A site built largely from β-strands poses a double chemical problem: a binder has to satisfy backbone hydrogen-bonding groups while fitting its side chains among hydrophobic and charged neighbors. The target here was a DUF120 domain-containing protein from Hyellaceae, and the binder was an 80-residue minibinder. All structures were modeled, so every effect on binding described here is a prediction, not a measurement.

Target: MKKLSSYYIQKTGMVFFPGTLNVHLIEHKYYFPQDCIRLEKEEYEGKVSVSMIPCKICGKEAYILRTDSDTGKHGYSPEQILEIATNVKLRDEFELKDGDIIEVEVNAGQIIPV

Starting binder: MSKLKNVSGIGSKAIYESPDGEEIVKVLDEVSRANQTLLKVEAEDGRIYYLLGTKKDDELDVLRQTDEDSNKIYAYIEEN

The two are predicted to dock like this:
Amino acid sequence: MKKLSSYYIQKTGMVFFPGTLNVHLIEHKYYFPQDCIRLEKEEYEGKVSVSMIPCKICGKEAYILRTDSDTGKHGYSPEQILEIATNVKLRDEFELKDGDIIEVEVNAGQIIPV
Amino acid sequence: MSKLKNVSGIGSKAIYESPDGEEIVKVLDEVSRANQTLLKVEAEDGRIYYLLGTKKDDELDVLRQTDEDSNKIYAYIEEN
């Protein structure tokens, strides 16, 4: 019986650090492309399916994750929040602090001004 | 190296000095988090772009420029 991390390795080739860096988009929304990487709940006997797309942050390769059940946070729609996973703890690796402005590079999907 | 001068708020005109020369831009929006400021600006020809940098007085020391149509987008790290 596979662990959830094994499914992420199979989908992305990466061993995710347990935990995401959550960031709030400035004046934009992000929409996943229709052909993004999918982990369906039936594959891992889970409760929620997940969309994944590669990105870059601080020059490091990473993935944006979004669950199908994501409803956003306090005054933000789910399209205004990115949850970013990679093989290190980004806050520690790049000494990132709450509120720091960062740049995310993504080559698929749609970035829509609000 | 690059610097935005006369930054006096949203709606103001400022002078962007870049390696490609100088141009006048209108500040459309300003977001400050931690020690950084991100400005959305519009050039006289209608181009819109973003300048990220460190603001002191009425100047921004520009660390990065990102055009509106790029595959790059700015965000801030979620506060706990």

Binder residues 71–78, mostly strand 7, ran between two target strands, pairing with Asn22–Ile26 on one side and Gly99–Val106 on the other. Binder strands 3–6 added side-chain contacts around target Ile26, Glu27, Ile101 and Glu103. A script chose the mutations, and each mutant was compared with its parent, the best design up to that point.

L52V+Y76M+N80Y ranked far lower than the starting design. Binder Leu52 had touched target Ile101, Tyr76 had lain against target His24 and Ile26 while hydrogen-bonding to the target's own Tyr76, and the Asn80 backbone had bonded to target Asp98. Methionine offers neither ring nor hydroxyl, but the mutant could not be placed reliably, so the cause stayed open.

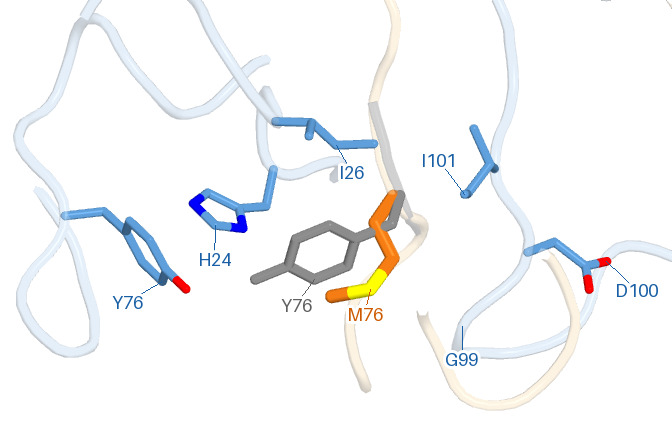
Y76M near target His24, Ile26 and Tyr76, with the old side chain gray, the new one orange and target residues blue. Throughout, dashed lines are the polar contacts of just the one model drawn; only those that persist from model to model count as bonds in the text.

A34T+K72D+A75L also fell far below the parent. Binder Ala34 had only grazed the target, Lys72 had rested against target Glu103 and Glu105, and Ala75 against target Val23 and Leu25. No dependable complex emerged. Aspartate beside those glutamates might be repelled, and leucine might crowd the space alanine had occupied.

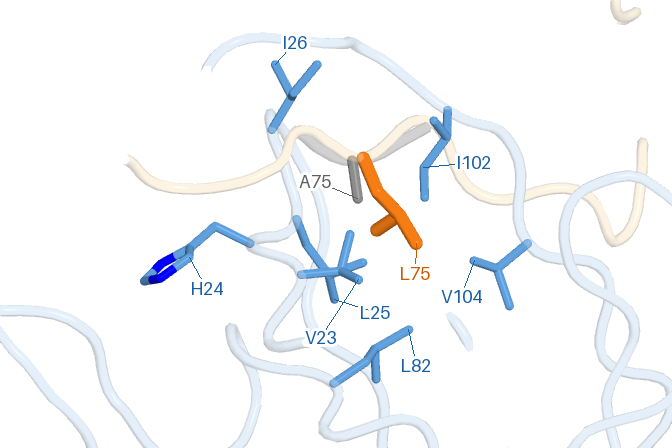
A75L among target Val23, Leu25, Ile102 and Val104.

A75T+I77M ranked lower. Binder Thr75 added a hydrogen bond to the target Ile102 backbone, and Met77 kept isoleucine's contacts with target Leu21, Leu96 and Ile102 while reaching Arg91, Lys97 and Asp98. However, binder Glu78 lost its backbone pairing with target Asn22, suggesting that the new side chains disturbed that end of the strand.

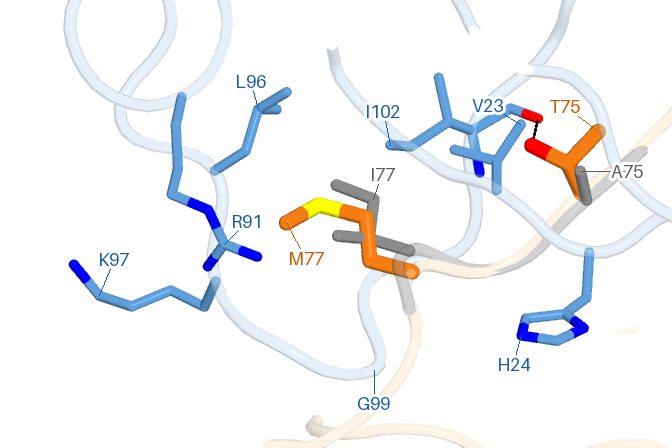
A75T and I77M with target Val23, Arg91, Leu96 and Ile102.

With L52M+N71A+I77K, the ranking dropped far lower, and the model gave no trustworthy binding arrangement. Alanine removed the binder amide that had bonded to target Asn107, and methionine replaced the leucine on target Ile101. Lysine put a charge where Ile77 had met target Leu21, Leu96 and Ile102, a plausible cost given how poorly hydrocarbon surroundings solvate ions.

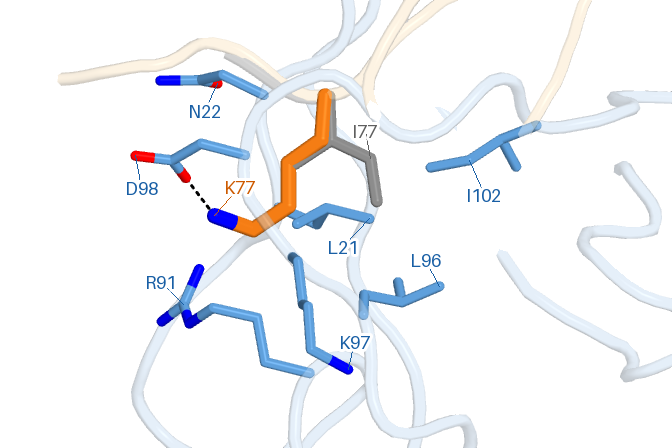
I77K near target Leu21, Arg91, Leu96 and Ile102.

D29N+N71P+Y74F ranked higher and became the parent. Binder Asp29 had sat close to the like charge of target Glu27, whereas neutral Asn29 hydrogen-bonded to it. Pro71 gave up the side-chain bond to target Asn107 but kept the backbone bond to Val106 and touched Glu105 and Asn107. Phe74 stayed against target Ile101 and Glu103 without tyrosine's hydrogen bond. Relief of repulsion was a likely contributor, though no mutation was tested alone.

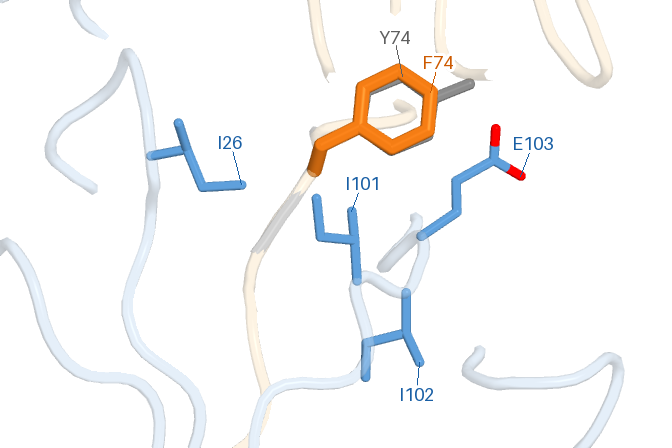
Y74F beside target Ile26, Ile101 and Glu103.

A34N+D67E+I73V ranked higher in turn, and all three mutations were carried forward. Where binder Ala34 had hardly reached the target, asparagine hydrogen-bonded to target Asp100 and the Asp98 backbone, as its amide donor is suited to do. The smaller Val73 retained isoleucine's contacts with target Leu25, His28 and Ile111, and position 67 had no persistent contact either way. Binder Lys40 also regained a salt bridge to target Glu27.

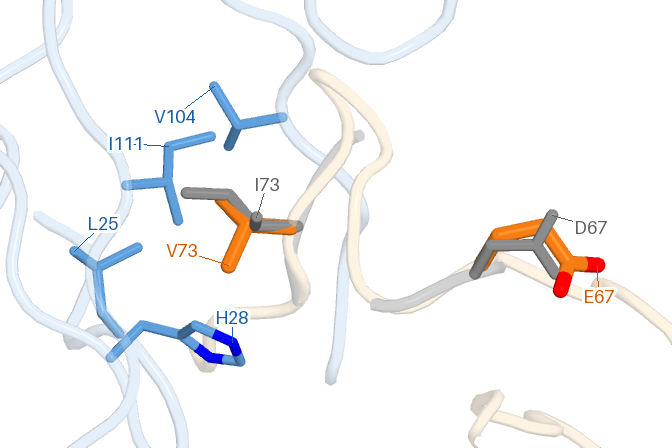
I73V and D67E, with target Leu25, His28, Val104 and Ile111.

Y76H+E79R+N80F came out lower than this parent. Binder His76 still covered target His24 and Ile26 but lost the hydrogen bond to target Tyr76, perhaps for lack of reach. Arg79 loosened the contact with target Asp98, and Phe80 traded a backbone bond there for contacts with target Asn22, Lys73 and Ile81. Between them, binder Glu78 lost its bonds to target His24 and Lys73.

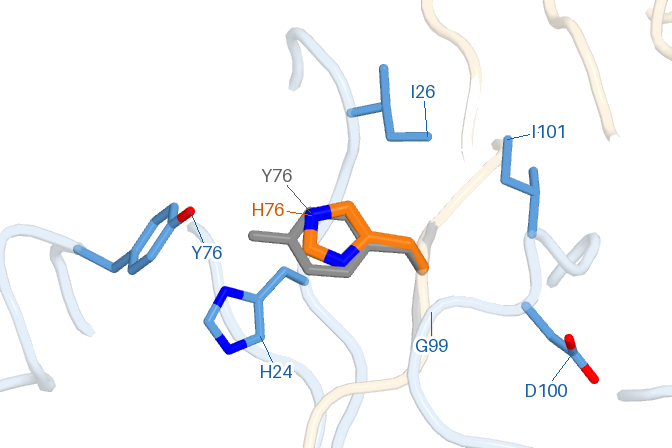
Y76H with target His24, Ile26, Tyr76 and Ile101.

L38V+Q65K ranked higher and took over as parent. Binder Leu38 had touched target Ile26, while Val38 touched both Ile26 and Ile101, and neighboring Val31 regained contact with Ile26. Position 65 made no lasting target contact as either residue. Valine's preference for β-strands may have helped, but binder Phe74 and Ile77 lost some packing, so the contacts explained the gain only partly.

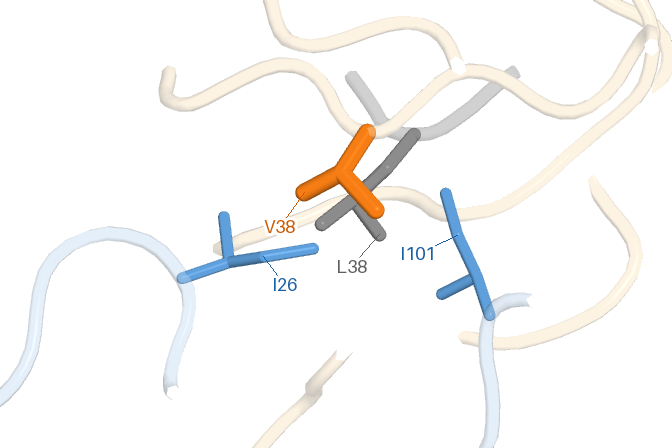
L38V next to target Ile26 and Ile101.

N29H+L52W+F74R landed far lower. Binder His29 kept the hydrogen bond to target Glu27, Trp52 extended from target Ile101 to Ile102, and Arg74 formed a salt bridge with Glu103, which phenylalanine had simply rested against. Meanwhile binder Gln36 lost its hold on target Ile101, and Arg33 left Gly99. The new side chains may have displaced their neighbors, at a cost the ion pair did not repay.

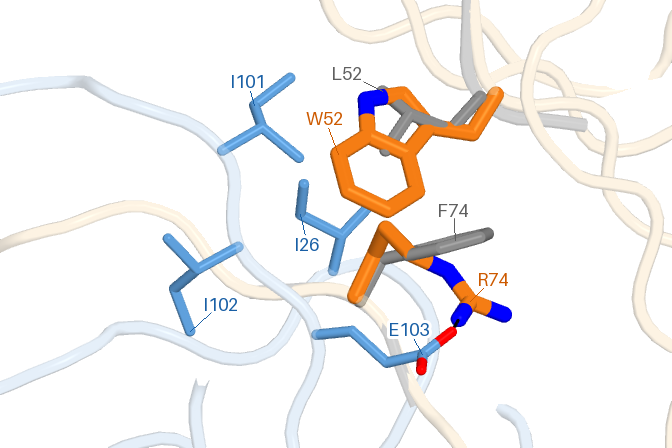
F74R and L52W near target Ile26, Ile101, Ile102 and Glu103.

K40H+E79Q ranked about level with the parent, which was retained. Binder Lys40 had formed a salt bridge with target Glu27 and bonded to the Val114 backbone, whereas His40 hydrogen-bonded to Glu27 and lay against it. Gln79 touched target Asp98 as glutamate had. Neither original charge appeared essential, unless the two effects canceled.

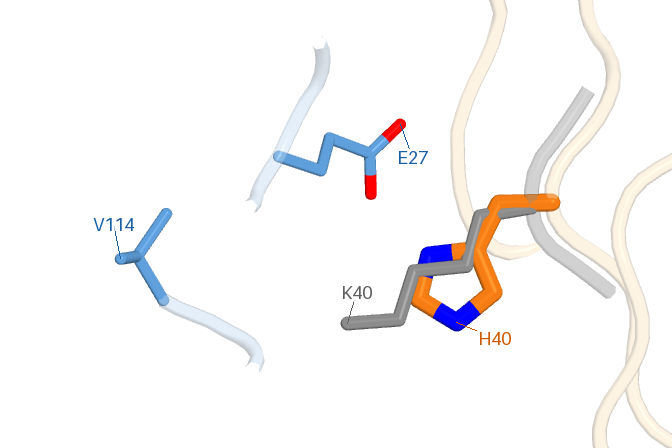
K40H with target Glu27 and Val114.

The ranking of Y50N+T66K+V73L was far lower. Binder Tyr50 had covered target Glu27 and His28 and hydrogen-bonded to the latter, but the shorter asparagine scarcely reached either. Lys66 met target His28, where threonine had only brushed Glu103, and Leu73 kept valine's partners. Losing the ring was the most visible change, though leucine's different branching could also have mattered.

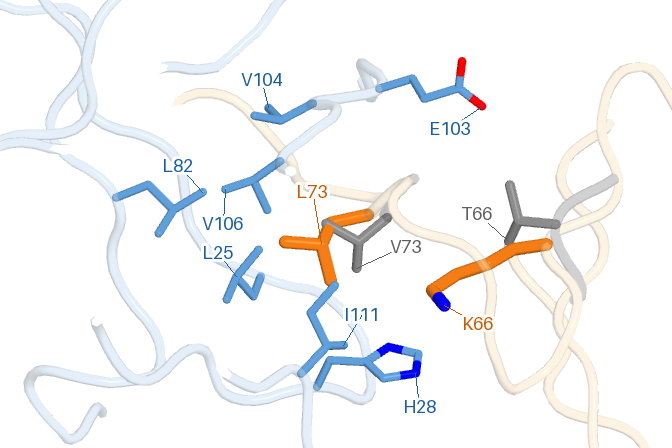
V73L and T66K around target Leu25, His28, Glu103 and Ile111.

N34A+Q36N+E78K ranked far lower too. Binder Ala34 lost asparagine's bonds to target Asp98 and Asp100, and Asn36, a methylene shorter than glutamine, no longer bonded to the target Ile101 backbone. Lys78 preserved its backbone bonds but lost glutamate's hydrogen bond to target His24 and salt bridge to Lys73, which it would be expected to repel.

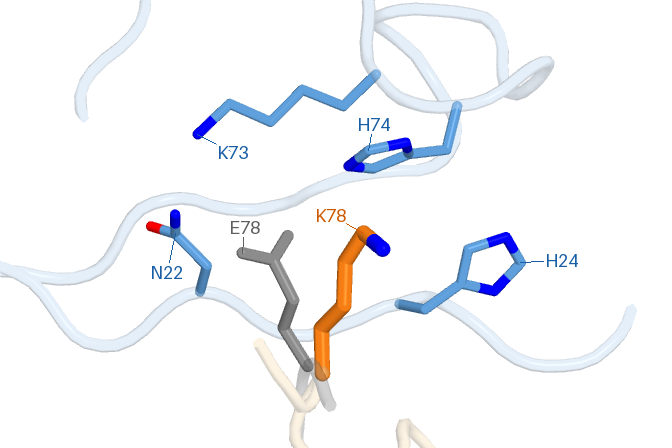
E78K near target Asn22, His24 and Lys73.

N34D+F74L+I77T finished far below the parent. Binder Asp34 lost the hydrogen bonds to target Asp98 and Asp100, consistent with replacing a donor by an acid among acids. Leu74 kept phenylalanine's contact with target Glu103. Thr77 still touched target Leu21 and Leu96 and added bonds to the backbone of Lys97, Gly99 and Asp100, but offered less hydrophobic surface than isoleucine.

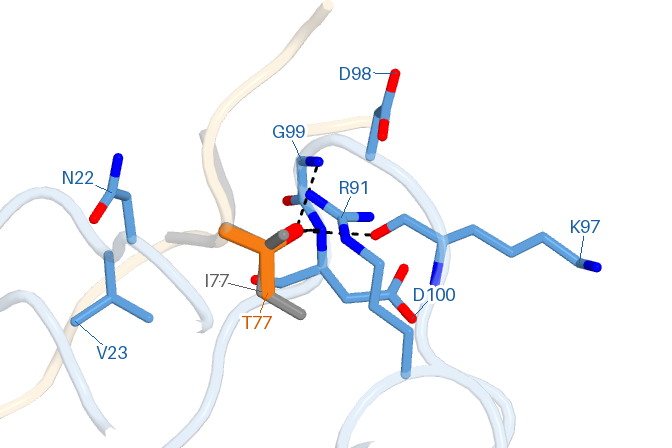
I77T with target Lys97, Asp98, Gly99 and Asp100.

For R33W+I77G, the result was a far lower rank. Binder Trp33 touched target Gly99 and Ile101, as arginine had. Gly77 maintained the backbone pairing but lost all packing against target Leu21, Leu96 and Asp98, and binder Val73 slipped off target Leu25. An unfilled hydrophobic patch and a more flexible strand were reasonable explanations.

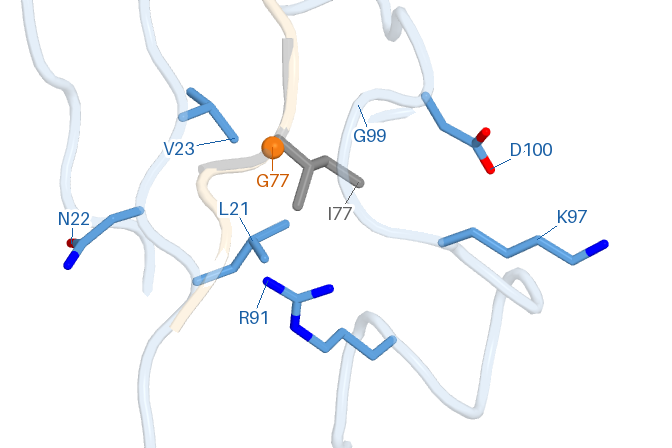
I77G near target Leu21, Arg91, Gly99 and Asp100.

E68K+Y76G+E78G ranked lower. Binder position 68 stayed against target Pro113, and both glycines retained their backbone bonds. Gone were the binder Tyr76 contacts with target His24, Ile26, Ile101 and Tyr76, along with the Glu78 side-chain bonds to target His24 and Lys73. Strand pairing apparently held the binder in place without making up for those side chains.

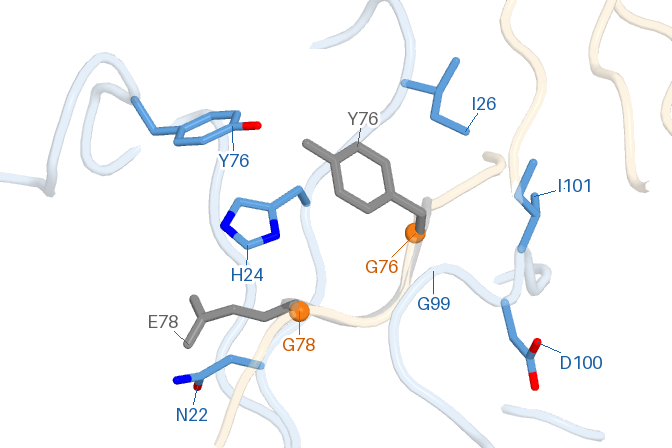
Y76G and E78G with target Asn22, His24, Ile26 and Tyr76.

R33G+V73E+A75I ranked far lower. Binder Gly33 lost most of arginine's contact with target Gly99 and Ile101. Glu73 gained a hydrogen bond to target His28, but placed a carboxylate against Leu25 and Ile111, where valine had been. Ile75 reached beyond alanine's partners to target Ile102 and Val104, while binder Gln36 came off Ile101. Desolvating the acid and crowding the strand could both have contributed.

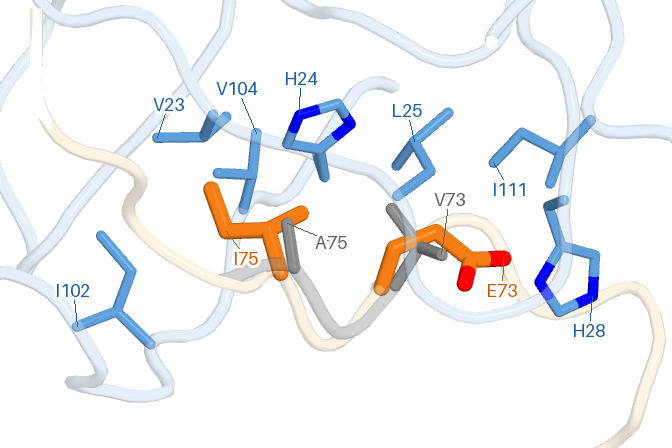
V73E and A75I among target Val23, Leu25, His28 and Ile111.

The best design overall was therefore the L38V+Q65K mutant, carrying D29N+A34N+L38V+Q65K+D67E+N71P+I73V+Y74F relative to the start. It ranked far higher than the starting design, with a confidently predicted interface.

Final binder: MSKLKNVSGIGSKAIYESPDGEEIVKVLNEVSRNNQTVLKVEAEDGRIYYLLGTKKDDELDVLRKTEEDSPKVFAYIEEN

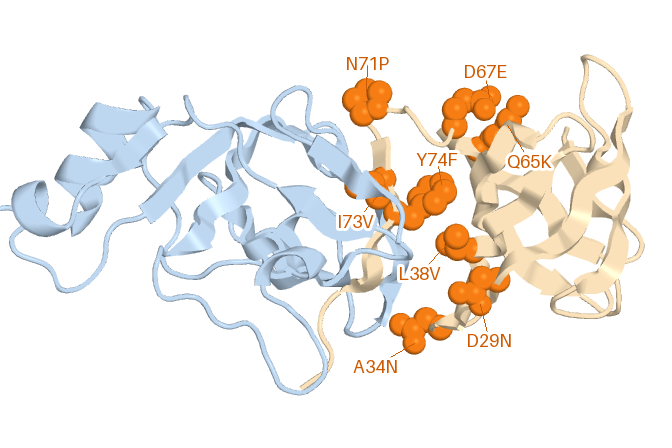
The final complex, with the target pale blue, the binder pale orange and side chains that differ from the start as orange spheres.

Because mutations always came in groups, the preferences at individual positions remain inferences. The predictions favored a binder strand paired on both edges, with valine or isoleucine at 73 against target Leu25 and Ile111, a small alanine at 75 against Val23 and Leu25, and isoleucine at 77 against Leu21 and Leu96. Between these, they favored an aromatic ring at binder position 74, tyrosine at 76 over target His24 and Ile26, and glutamate at 78 for target His24 and Lys73.

Around that strand, the models preferred neutral hydrogen-bond donors facing target acids, with binder Asn29 at Glu27 and Asn34 at Asp98 and Asp100. Binder Gln36, Val38 and Leu52 covered target Ile101, and Tyr50 covered His28, while positions 40 and 79 seemed more tolerant. The changes to avoid, by these predictions, were extra bulk at 75, charged side chains at 73 or 77, glycine in the pairing strand, and new charges facing like charges. An added hydrogen bond or salt bridge was not enough to favor a mutant that lost established contacts.